# Reading a nanobody interface: replacements against a MoaD/ThiS family protein

The target is a MoaD/ThiS family protein from a Chloroflexota bacterium.

Target sequence: MTVSVRIPRVLRGHTDGQAIVQLQAANMAELLDSLYRDFPSLRESLGGGSEDVLKFTNFFINDTEVVERGGMAAELSDGDTVTILPSMAGGYR

Starting nanobody, numbered sequentially along the chain: EVQLAESGGGLVEPGGSLRLSCAASGRNRIILAMGWGRQAPGKQRELVATITRGGTTNYVDSVKGRFTISRDNAKNTVYLQMNSLKPEDTAVYYCNAYAVSPDDDGAISWGQGTQVTVSS

Computed backbone of the complex, before any changes:
Amino acid sequence: MTVSVRIPRVLRGHTDGQAIVQLQAANMAELLDSLYRDFPSLRESLGGGSEDVLKFTNFFINDTEVVERGGMAAELSDGDTVTILPSMAGGYR
Amino acid sequence: EVQLAESGGGLVEPGGSLRLSCAASGRNRIILAMGWGRQAPGKQRELVATITRGGTTNYVDSVKGRFTISRDNAKNTVYLQMNSLKPEDTAVYYCNAYAVSPDDDGAISWGQGTQVTVSS
């Protein structure tokens, strides 16, 4: 599945300035793994691997919150856009 | 790109209540989350409460049990019910929103602010 990931401005230093990156993934856990493989420094900014990340960061699959789609097991389809919601309570500077 | 219109601030006695409102308007935008921050005189702005499109809420510890955030998705409006107000809640309260569109990267917008003053 080819999925677009929308990167918030505060994190684009970790993605070479890219606002949108394309990744291959069948579900959110695979997407996170691919994202960290391509951009390792994002791991600390997003709060870690699949077991911890939703404690610190929220994601949307198109218009739907990931937690409503089954969390990190949520399935992805070709052409989906995943939006990383910046932490409103987190320590982004 | 997203315009935010805050209302509901004012002067209230300690122990009193206020309800803040913020309407968001976005041209070809989807509002994924909204929230409130506040800035007291001489202090940095702090986040107070957030709510996502799906209804997930977060609060700073100092307001838990006293403040309630809610939203009306049909109106793109967020509310902050503030109960048991204390003098230390005195601040300018700012609405914010995170919005996206198919043709643009997501951004956080902030409103102009509404003054809340709690004094005896």

All structures and binding outcomes here come from computational prediction, and none is an experimental measurement.

## Round 1: T52E

T52, in the binder's CDR2, becomes a longer, negatively charged glutamate. The starting design cannot be placed reliably on the target, so the threonine has no assignable contacts.

The replacement is inferior by the score. Its placement is just as uncertain, leaving no contacts to explain why. The starting sequence remains the working design.

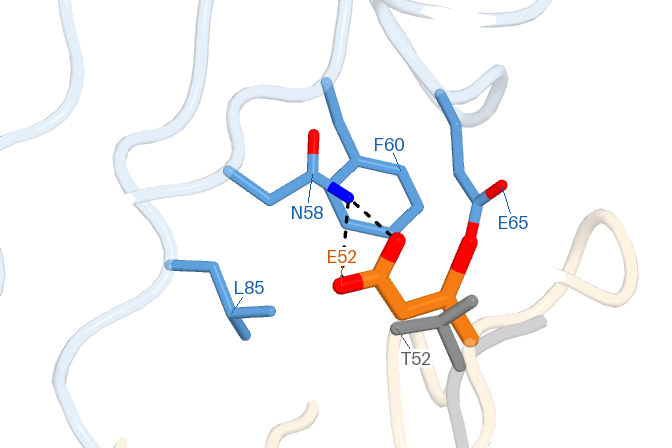
T52E near target N58, F60, E65 and L85, with the old side chain in gray, the new one in orange and target residues in blue. Throughout, dashed lines are the polar contacts of just the one model drawn; some don't hold up in repeat predictions, and the text doesn't count them.

## Round 2: A33L/T56S

The binder's A33 in CDR1 grows to leucine, and T56 in CDR2 loses a methyl group. Neither old residue has a known partner.

Together they are predicted to improve binding, and both enter the working design. A credible complex emerges, with L33 grazing target L85 and S56 hydrogen-bonding to target E65. A hydroxyl suits a carboxylate, but threonine has one too, and we cannot tell which replacement matters.

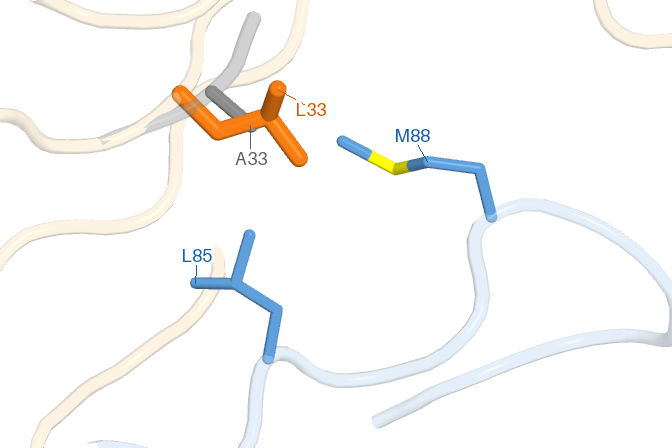
A33L beside target L85 and M88.

## Round 3: L33E/I108L

The binder's L33 lightly touches target L85, while I108 in CDR3 rests against target P86 and Y92. One becomes charged, and the other changes its branching.

This pair is expected to reduce affinity sharply and is discarded. The binder no longer has a dependable position. A carboxylate beside a leucine may be costly to strip of water, although the change at 108 could also be responsible.

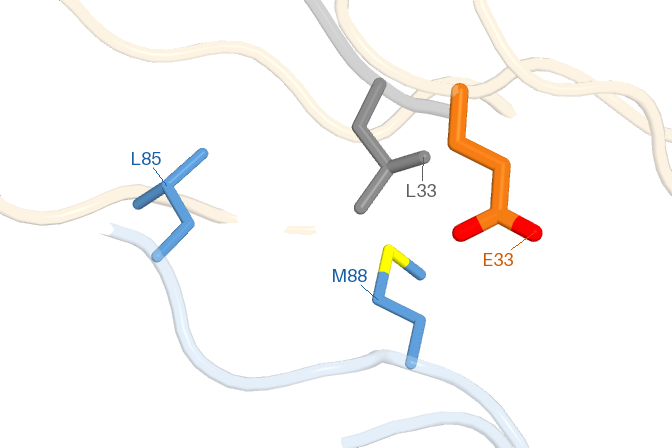
L33E with target L85 and M88.

## Round 4: V100I/I108L

In the binder's CDR3, V100 lies against target R6 and gains a carbon. I108, the partner of target P86 and Y92, again becomes leucine.

By the score, the variant is inferior, so the working design stands. The docking is again unresolved. I108L is common to this round and the last, suggesting that shape matters at 108, but neither round isolates it.

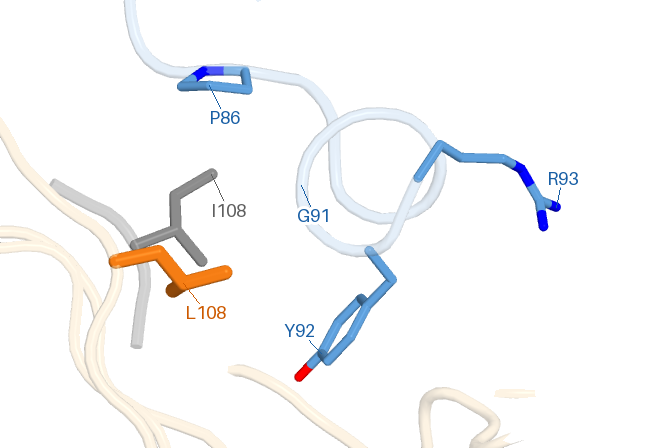
I108L among target P86, G91, Y92 and R93.

## Round 5: N28F

N28 in the binder's CDR1 has no persistent contact with the target. Here this polar residue becomes aromatic.

The prediction is improved binding, and F28 is kept. It finds no lasting partner either, but the binder repositions: R29 forms a salt bridge with target D63, and I30 and L32 settle against that same aspartate. Binder T50 leaves target M88, and S101 loses a backbone hydrogen bond to target R6. The benefit is probably indirect, perhaps through the conformation of CDR1.

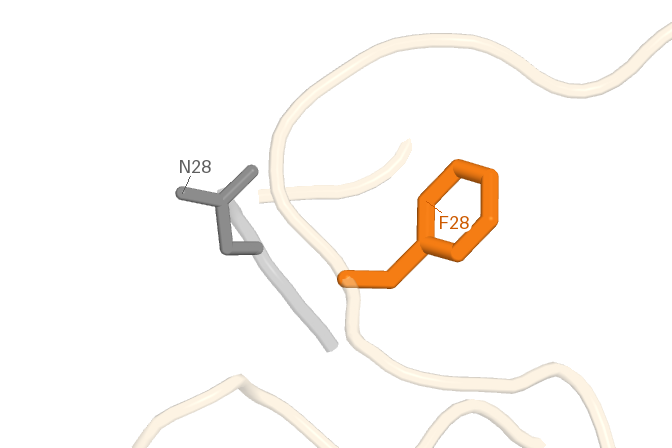
N28F, with no target residue near enough to draw.

## Round 6: I30Y/G54P

The binder's I30 in CDR1 leans on target D63, and G54 in CDR2 brushes target E65 and E68. They become tyrosine and proline.

Binding is predicted to be severely impaired, and neither is retained. No trustworthy complex remains. Tyrosine may be too bulky beside D63, or proline may forbid a backbone shape that glycine allows.

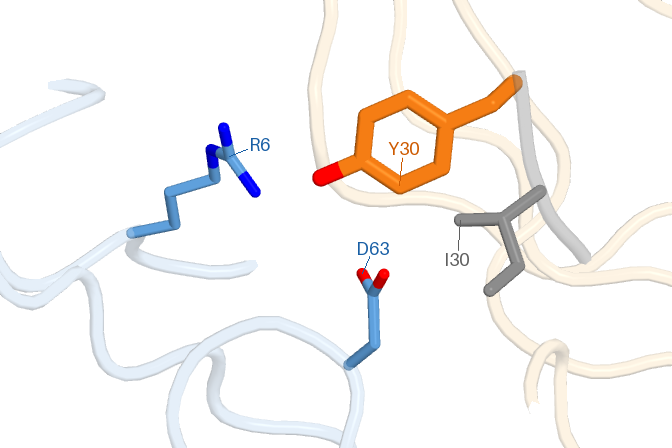
I30Y near target R6 and D63.

## Round 7: R29K

The binder's R29 bridges to target D63 while sitting near the like charge of target R6. Lysine keeps the positive charge on a smaller end group.

Affinity is expected to fall, so arginine stays. K29 holds no steady contact, and the binder shifts, meeting target M88 with L33, T50 and N96 in place of its own N58. Charge alone seems insufficient: arginine's reach and broad guanidinium group probably secure the bridge.

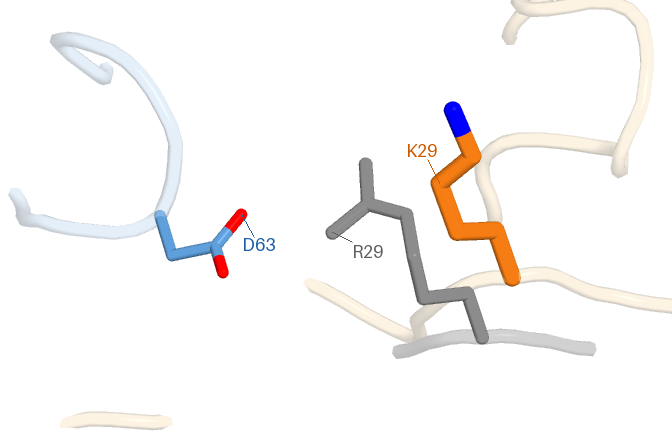
R29K and target D63.

## Round 8: Y98T/V100N

In the binder's CDR3, Y98 covers target T83 and L85, and V100 meets target R6. Y98 shrinks to threonine, and V100 becomes polar asparagine.

The result is far inferior by the score and is set aside. The model cannot place it with confidence. Both replacements remove nonpolar surface, which plausibly weakens the fit against the target's strands.

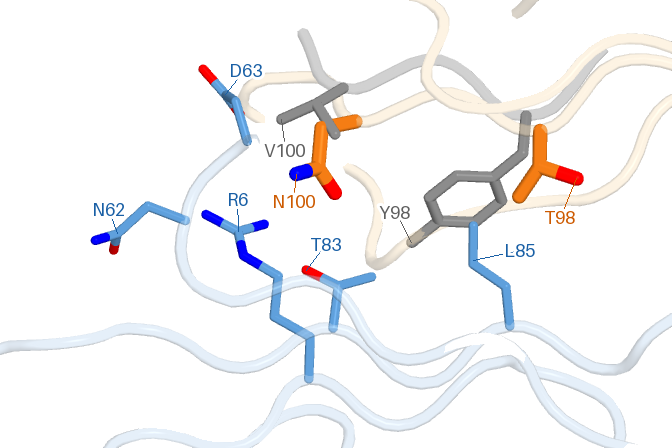
Y98T/V100N with target R6, N62, D63, T83 and L85.

## Round 9: L33A/S56T/V100I

Two binder positions revert: L33, which contacts target L85, and S56, which hydrogen-bonds to target E65. V100, against target R6, becomes isoleucine.

The combination is expected to enhance affinity and becomes the working design. Each position keeps its partner, but the binder moves. Its T50 and N96 gain target M88, and Y98 reaches target P86. Contacts from binder L32 to target D63, L47 to M88 and T52 to F60 disappear.

Isoleucine may cover more of the hydrocarbon stem of R6, though the credit cannot be divided. Evidently the round 2 replacements are dispensable in this background, and I100 is tolerated, which adds to the suspicion of I108L in round 4.

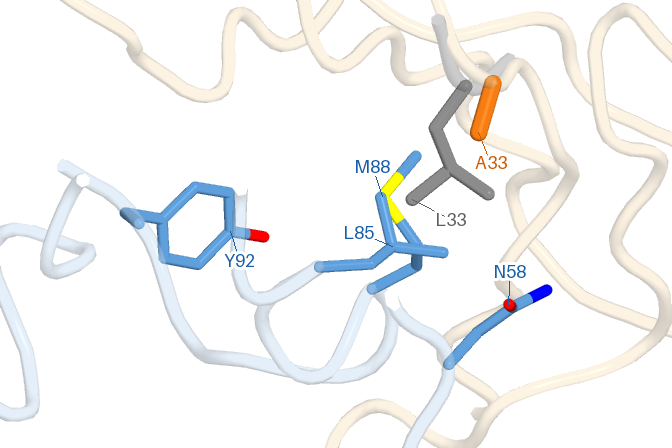
L33A near target N58, L85, M88 and Y92.

## Round 10: G106D

G106 in the binder's CDR3 skims target R6, R9 and R12. Aspartate places a negative charge beside these arginines.

This replacement is superior by the score and is carried forward. D106 lies against target R6 and forms a salt bridge with R12, on a target helix. With only one residue changed, charge complementarity is a persuasive explanation.

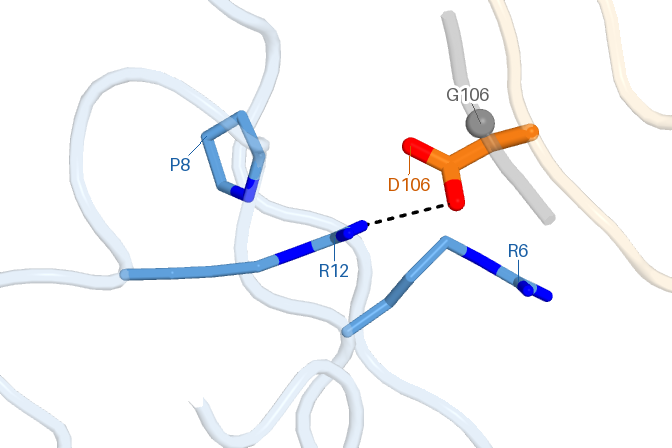
G106D with target R6, P8 and R12.

## Round 11: D104I/D106G/A107V

In the binder's CDR3, D104 engages target R6 through a salt bridge and a backbone hydrogen bond. D106 contacts target R6 and bridges to R12, while A107 has no regular partner. Both acids are removed, and the alanine grows.

These changes are predicted to impair binding and are dropped. I104 keeps the backbone bond, but G106 only grazes target R6 and R9, and V107 just reaches R9. Binder D105 picks up salt bridges to target R9 and R12, apparently without making up for the lost acids.

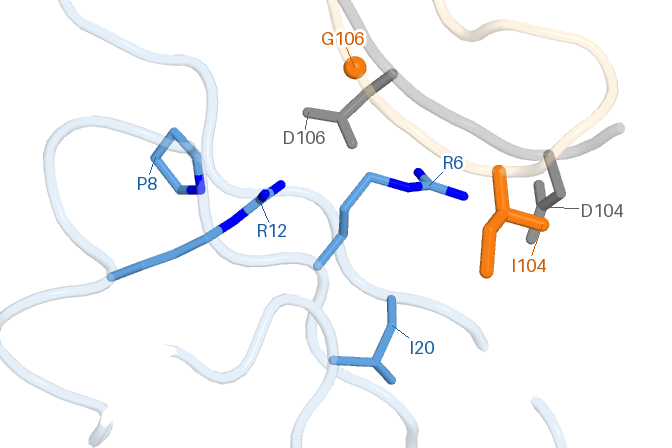
D104I and D106G near target R6, P8, R12 and I20.

## Round 12: Y98K

The binder's Y98 now spans target T83, L85 and P86. Lysine exchanges its flat ring for a flexible, charged chain.

A large reduction in affinity is expected, and tyrosine stays. K98 touches target L85 and hydrogen-bonds to the P86 backbone, but the binder shifts. Its A33, D106 and I108 lose their packing against target L85, R6 and P86 respectively, and R29 approaches the like-charged target R6. The ring probably seats the surrounding interface in a way a hydrogen bond cannot.

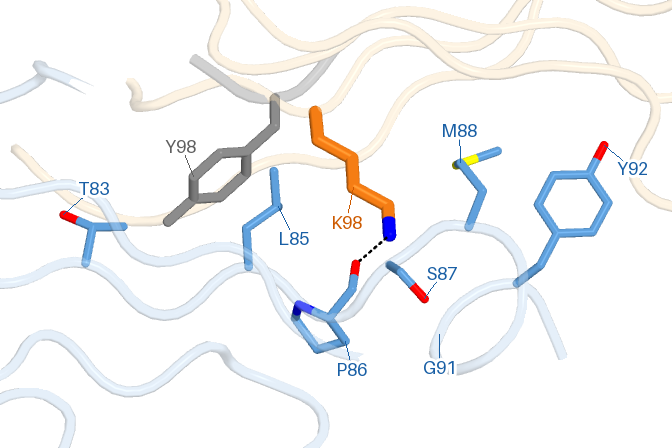
Y98K among target T83, L85, P86, M88 and Y92.

## Round 13: Y98R/D104G

Binder Y98, over target T83, L85 and P86, becomes arginine. D104, with its salt bridge and backbone bond to target R6, becomes glycine.

The score rates this pair inferior, and the working design is unchanged. R98 contacts target L85 and M88 and bonds to the P86 backbone, while G104 keeps only the backbone bond. The binder shifts and loses the same packing as with lysine, although its T52 gains target N58 and G54 bonds through the backbone to target E65. The repeated pattern suggests that a flexible cation substitutes poorly for the ring, and the missing acid may contribute.

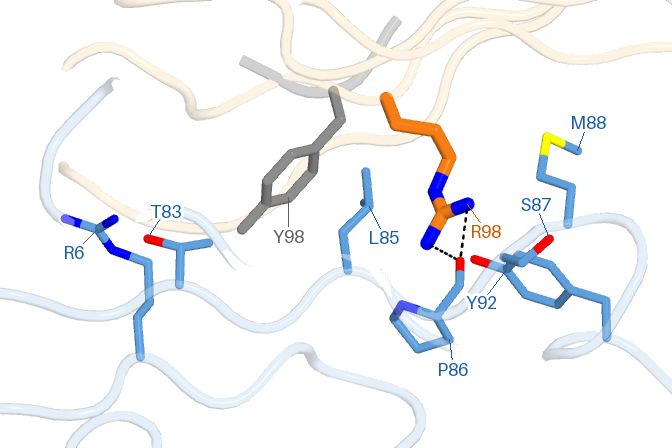
Y98R near target R6, T83, L85, P86 and M88.

## Round 14: R29N/L32R/I108V

The binder's R29 pairs with target D63, L32 rests on target F60, and I108 meets target P86. The replacements move the CDR1 positive charge to position 32 and shorten residue 108.

Predicted binding is greatly impaired, so all are rejected. The complex becomes too uncertain to read. Removing a salt bridge, charging a hydrophobic contact or trimming another could each be the cause.

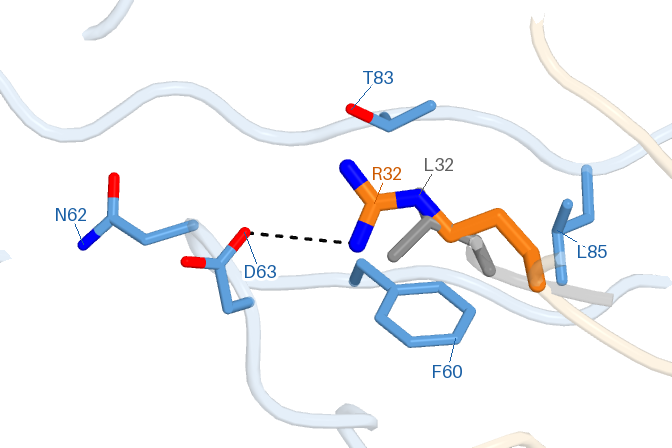
L32R with target F60, N62, D63, T83 and L85.

## Round 15: A97E/D104E/S109R

In the binder's CDR3, A97 and S109 have no consistent target contacts and both become charged. D104, bonded to target R6, lengthens to glutamate.

The variant proves far inferior by the score and is not kept. None of the new residues engages the target steadily. Binder R29 loses its bridge to target D63, D106 its packing with R6, and W110 its contact with G90. Gains from binder L47 to target Y92, Y98 to the I84 backbone and D105 to R9 do not appear to compensate. Glutamate may be too long at 104, or the added charges may distort the loop.

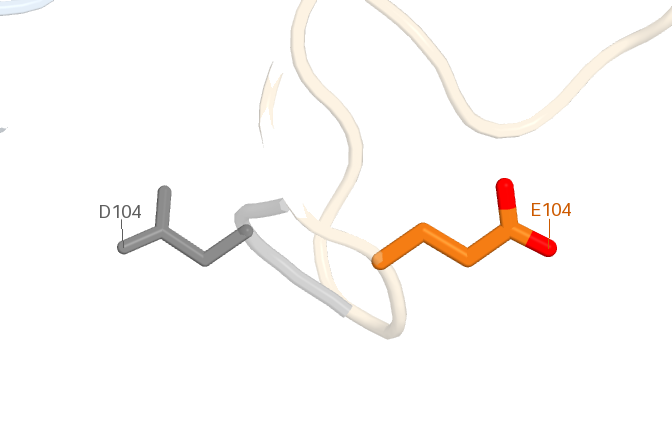
D104E, with the old binder laid onto the new pose and no target residue close enough to draw.

## Round 16: R29G/I30F/A33L

All these binder positions lie in CDR1. R29 bridges to target D63, I30 sits against D63, and A33 touches target L85.

The set is expected to reduce affinity substantially and is abandoned. No reliable binding position is found. Leucine at 33 has been accommodated before, so the lost arginine or the bulkier residue 30 seems the likelier cause.

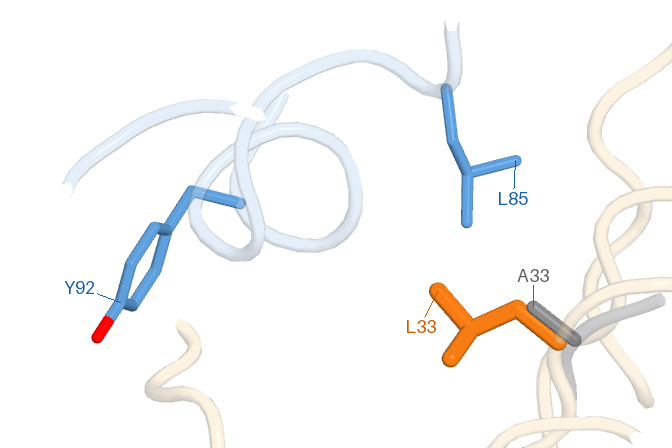
A33L near target L85 and Y92.

## Round 17: L32G/N96V/D106Q

Binder L32 in CDR1 contacts target F60. In CDR3, N96 contacts target M88, and D106 touches target R6 and bridges to R12. The replacements remove a side chain, a polar amide and a charge, respectively.

The model predicts a major impairment of binding, and the working design stands. The binder's placement is unresolved. Glycine cannot cover F60 and glutamine cannot form a salt bridge, but the individual costs are unknown.

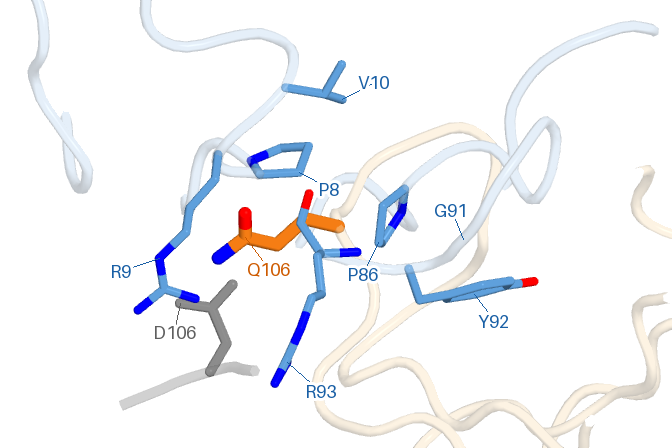
D106Q, with the variant laid onto the earlier design's pose, near target P8, R9, V10, P86 and Y92.

## Round 18: T50R/T56S

In the binder's CDR2, T50 makes only glancing contact with target M88, and T56 hydrogen-bonds to target E65. The first becomes a long arginine and the second serine.

Enhanced affinity is expected, and both are adopted. R50 hydrogen-bonds to target N58 and the P86 backbone while lying against M88 and Y92. S56 preserves the bond to target E65. Binder L32 gains target T83 and L85, and framework L47 gains Y92. Contacts from binder A33 to target L85, N96 to M88 and W110 to G90 are lost.

Arginine offers both a nonpolar stem and a hydrogen-bonding tip, which suits this mixed surface. It is the likelier contributor, although it is not tested alone.

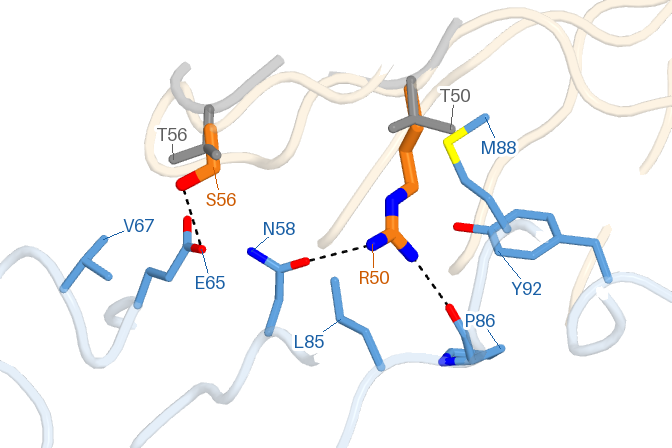
T50R/T56S among target N58, E65, P86, M88 and Y92.

## Round 19: R53G/D104G

The binder's R53 in CDR2 lies against target F60, and D104 has its salt bridge and backbone bond to target R6. Both become glycine.

This is predicted to impair binding, so both original residues stay. G53 has no stable contact, and G104 retains only the backbone bond. Target L85 exchanges binder L32 for R50 as a partner. The lost side-chain interactions probably account for the decline, possibly along with greater loop flexibility.

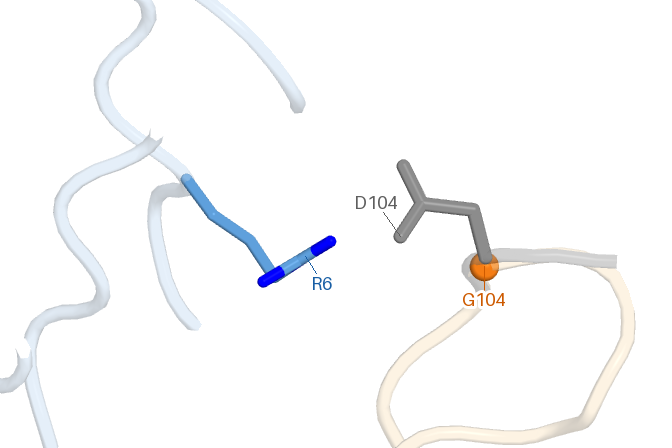
D104G beside target R6.

## What the target asks of a binder

The best design overall is the working design from round 18, carrying N28F/T50R/T56S/V100I/G106D. It is far superior to the start by the score, and its interface is modelled with confidence.

Final sequence: EVQLAESGGGLVEPGGSLRLSCAASGRFRIILAMGWGRQAPGKQRELVARITRGGSTNYVDSVKGRFTISRDNAKNTVYLQMNSLKPEDTAVYYCNAYAISPDDDDAISWGQGTQVTVSS

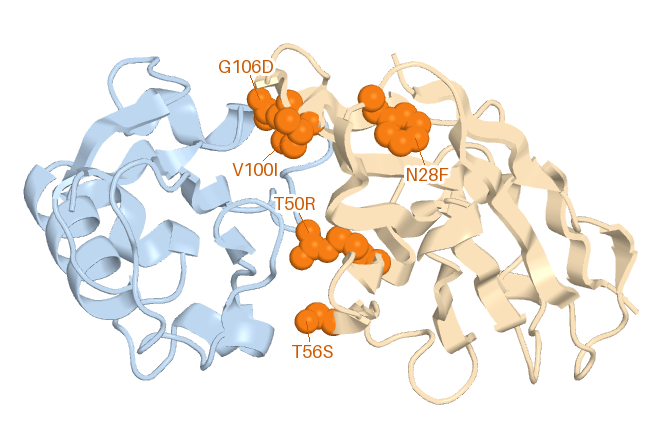
The whole final complex, with the target in pale blue, the binder in pale orange and side chains that differ from the start as orange spheres.

The predictions favor broad, largely nonpolar coverage of target F60, T83, L85, P86, M88 and Y92. Binder Y98 is central, with support from L32, I108 and framework L47 and W110. Binder R50 adds packing and hydrogen bonds to this surface, and R53 lies against target F60.

Around that patch, they favor complementary polar groups. Target R6 and R12 pair with aspartates at binder positions 104 and 106, with I100 against R6. Target D63 pairs with arginine at binder position 29, flanked by I30. Target E65 accepts hydrogen bonds from binder T52 and from serine or threonine at 56. Phenylalanine at binder position 28 is also favored, despite having no steady target contact.

The clearest replacements to avoid in the binder are lysine at 29 or 98, each predicted to impair binding on its own. Evidence from combined replacements also argues, less firmly, against aromatics at 30, glycine or arginine at 32, departures from isoleucine at 108, and loss of the aspartates at 104 and 106.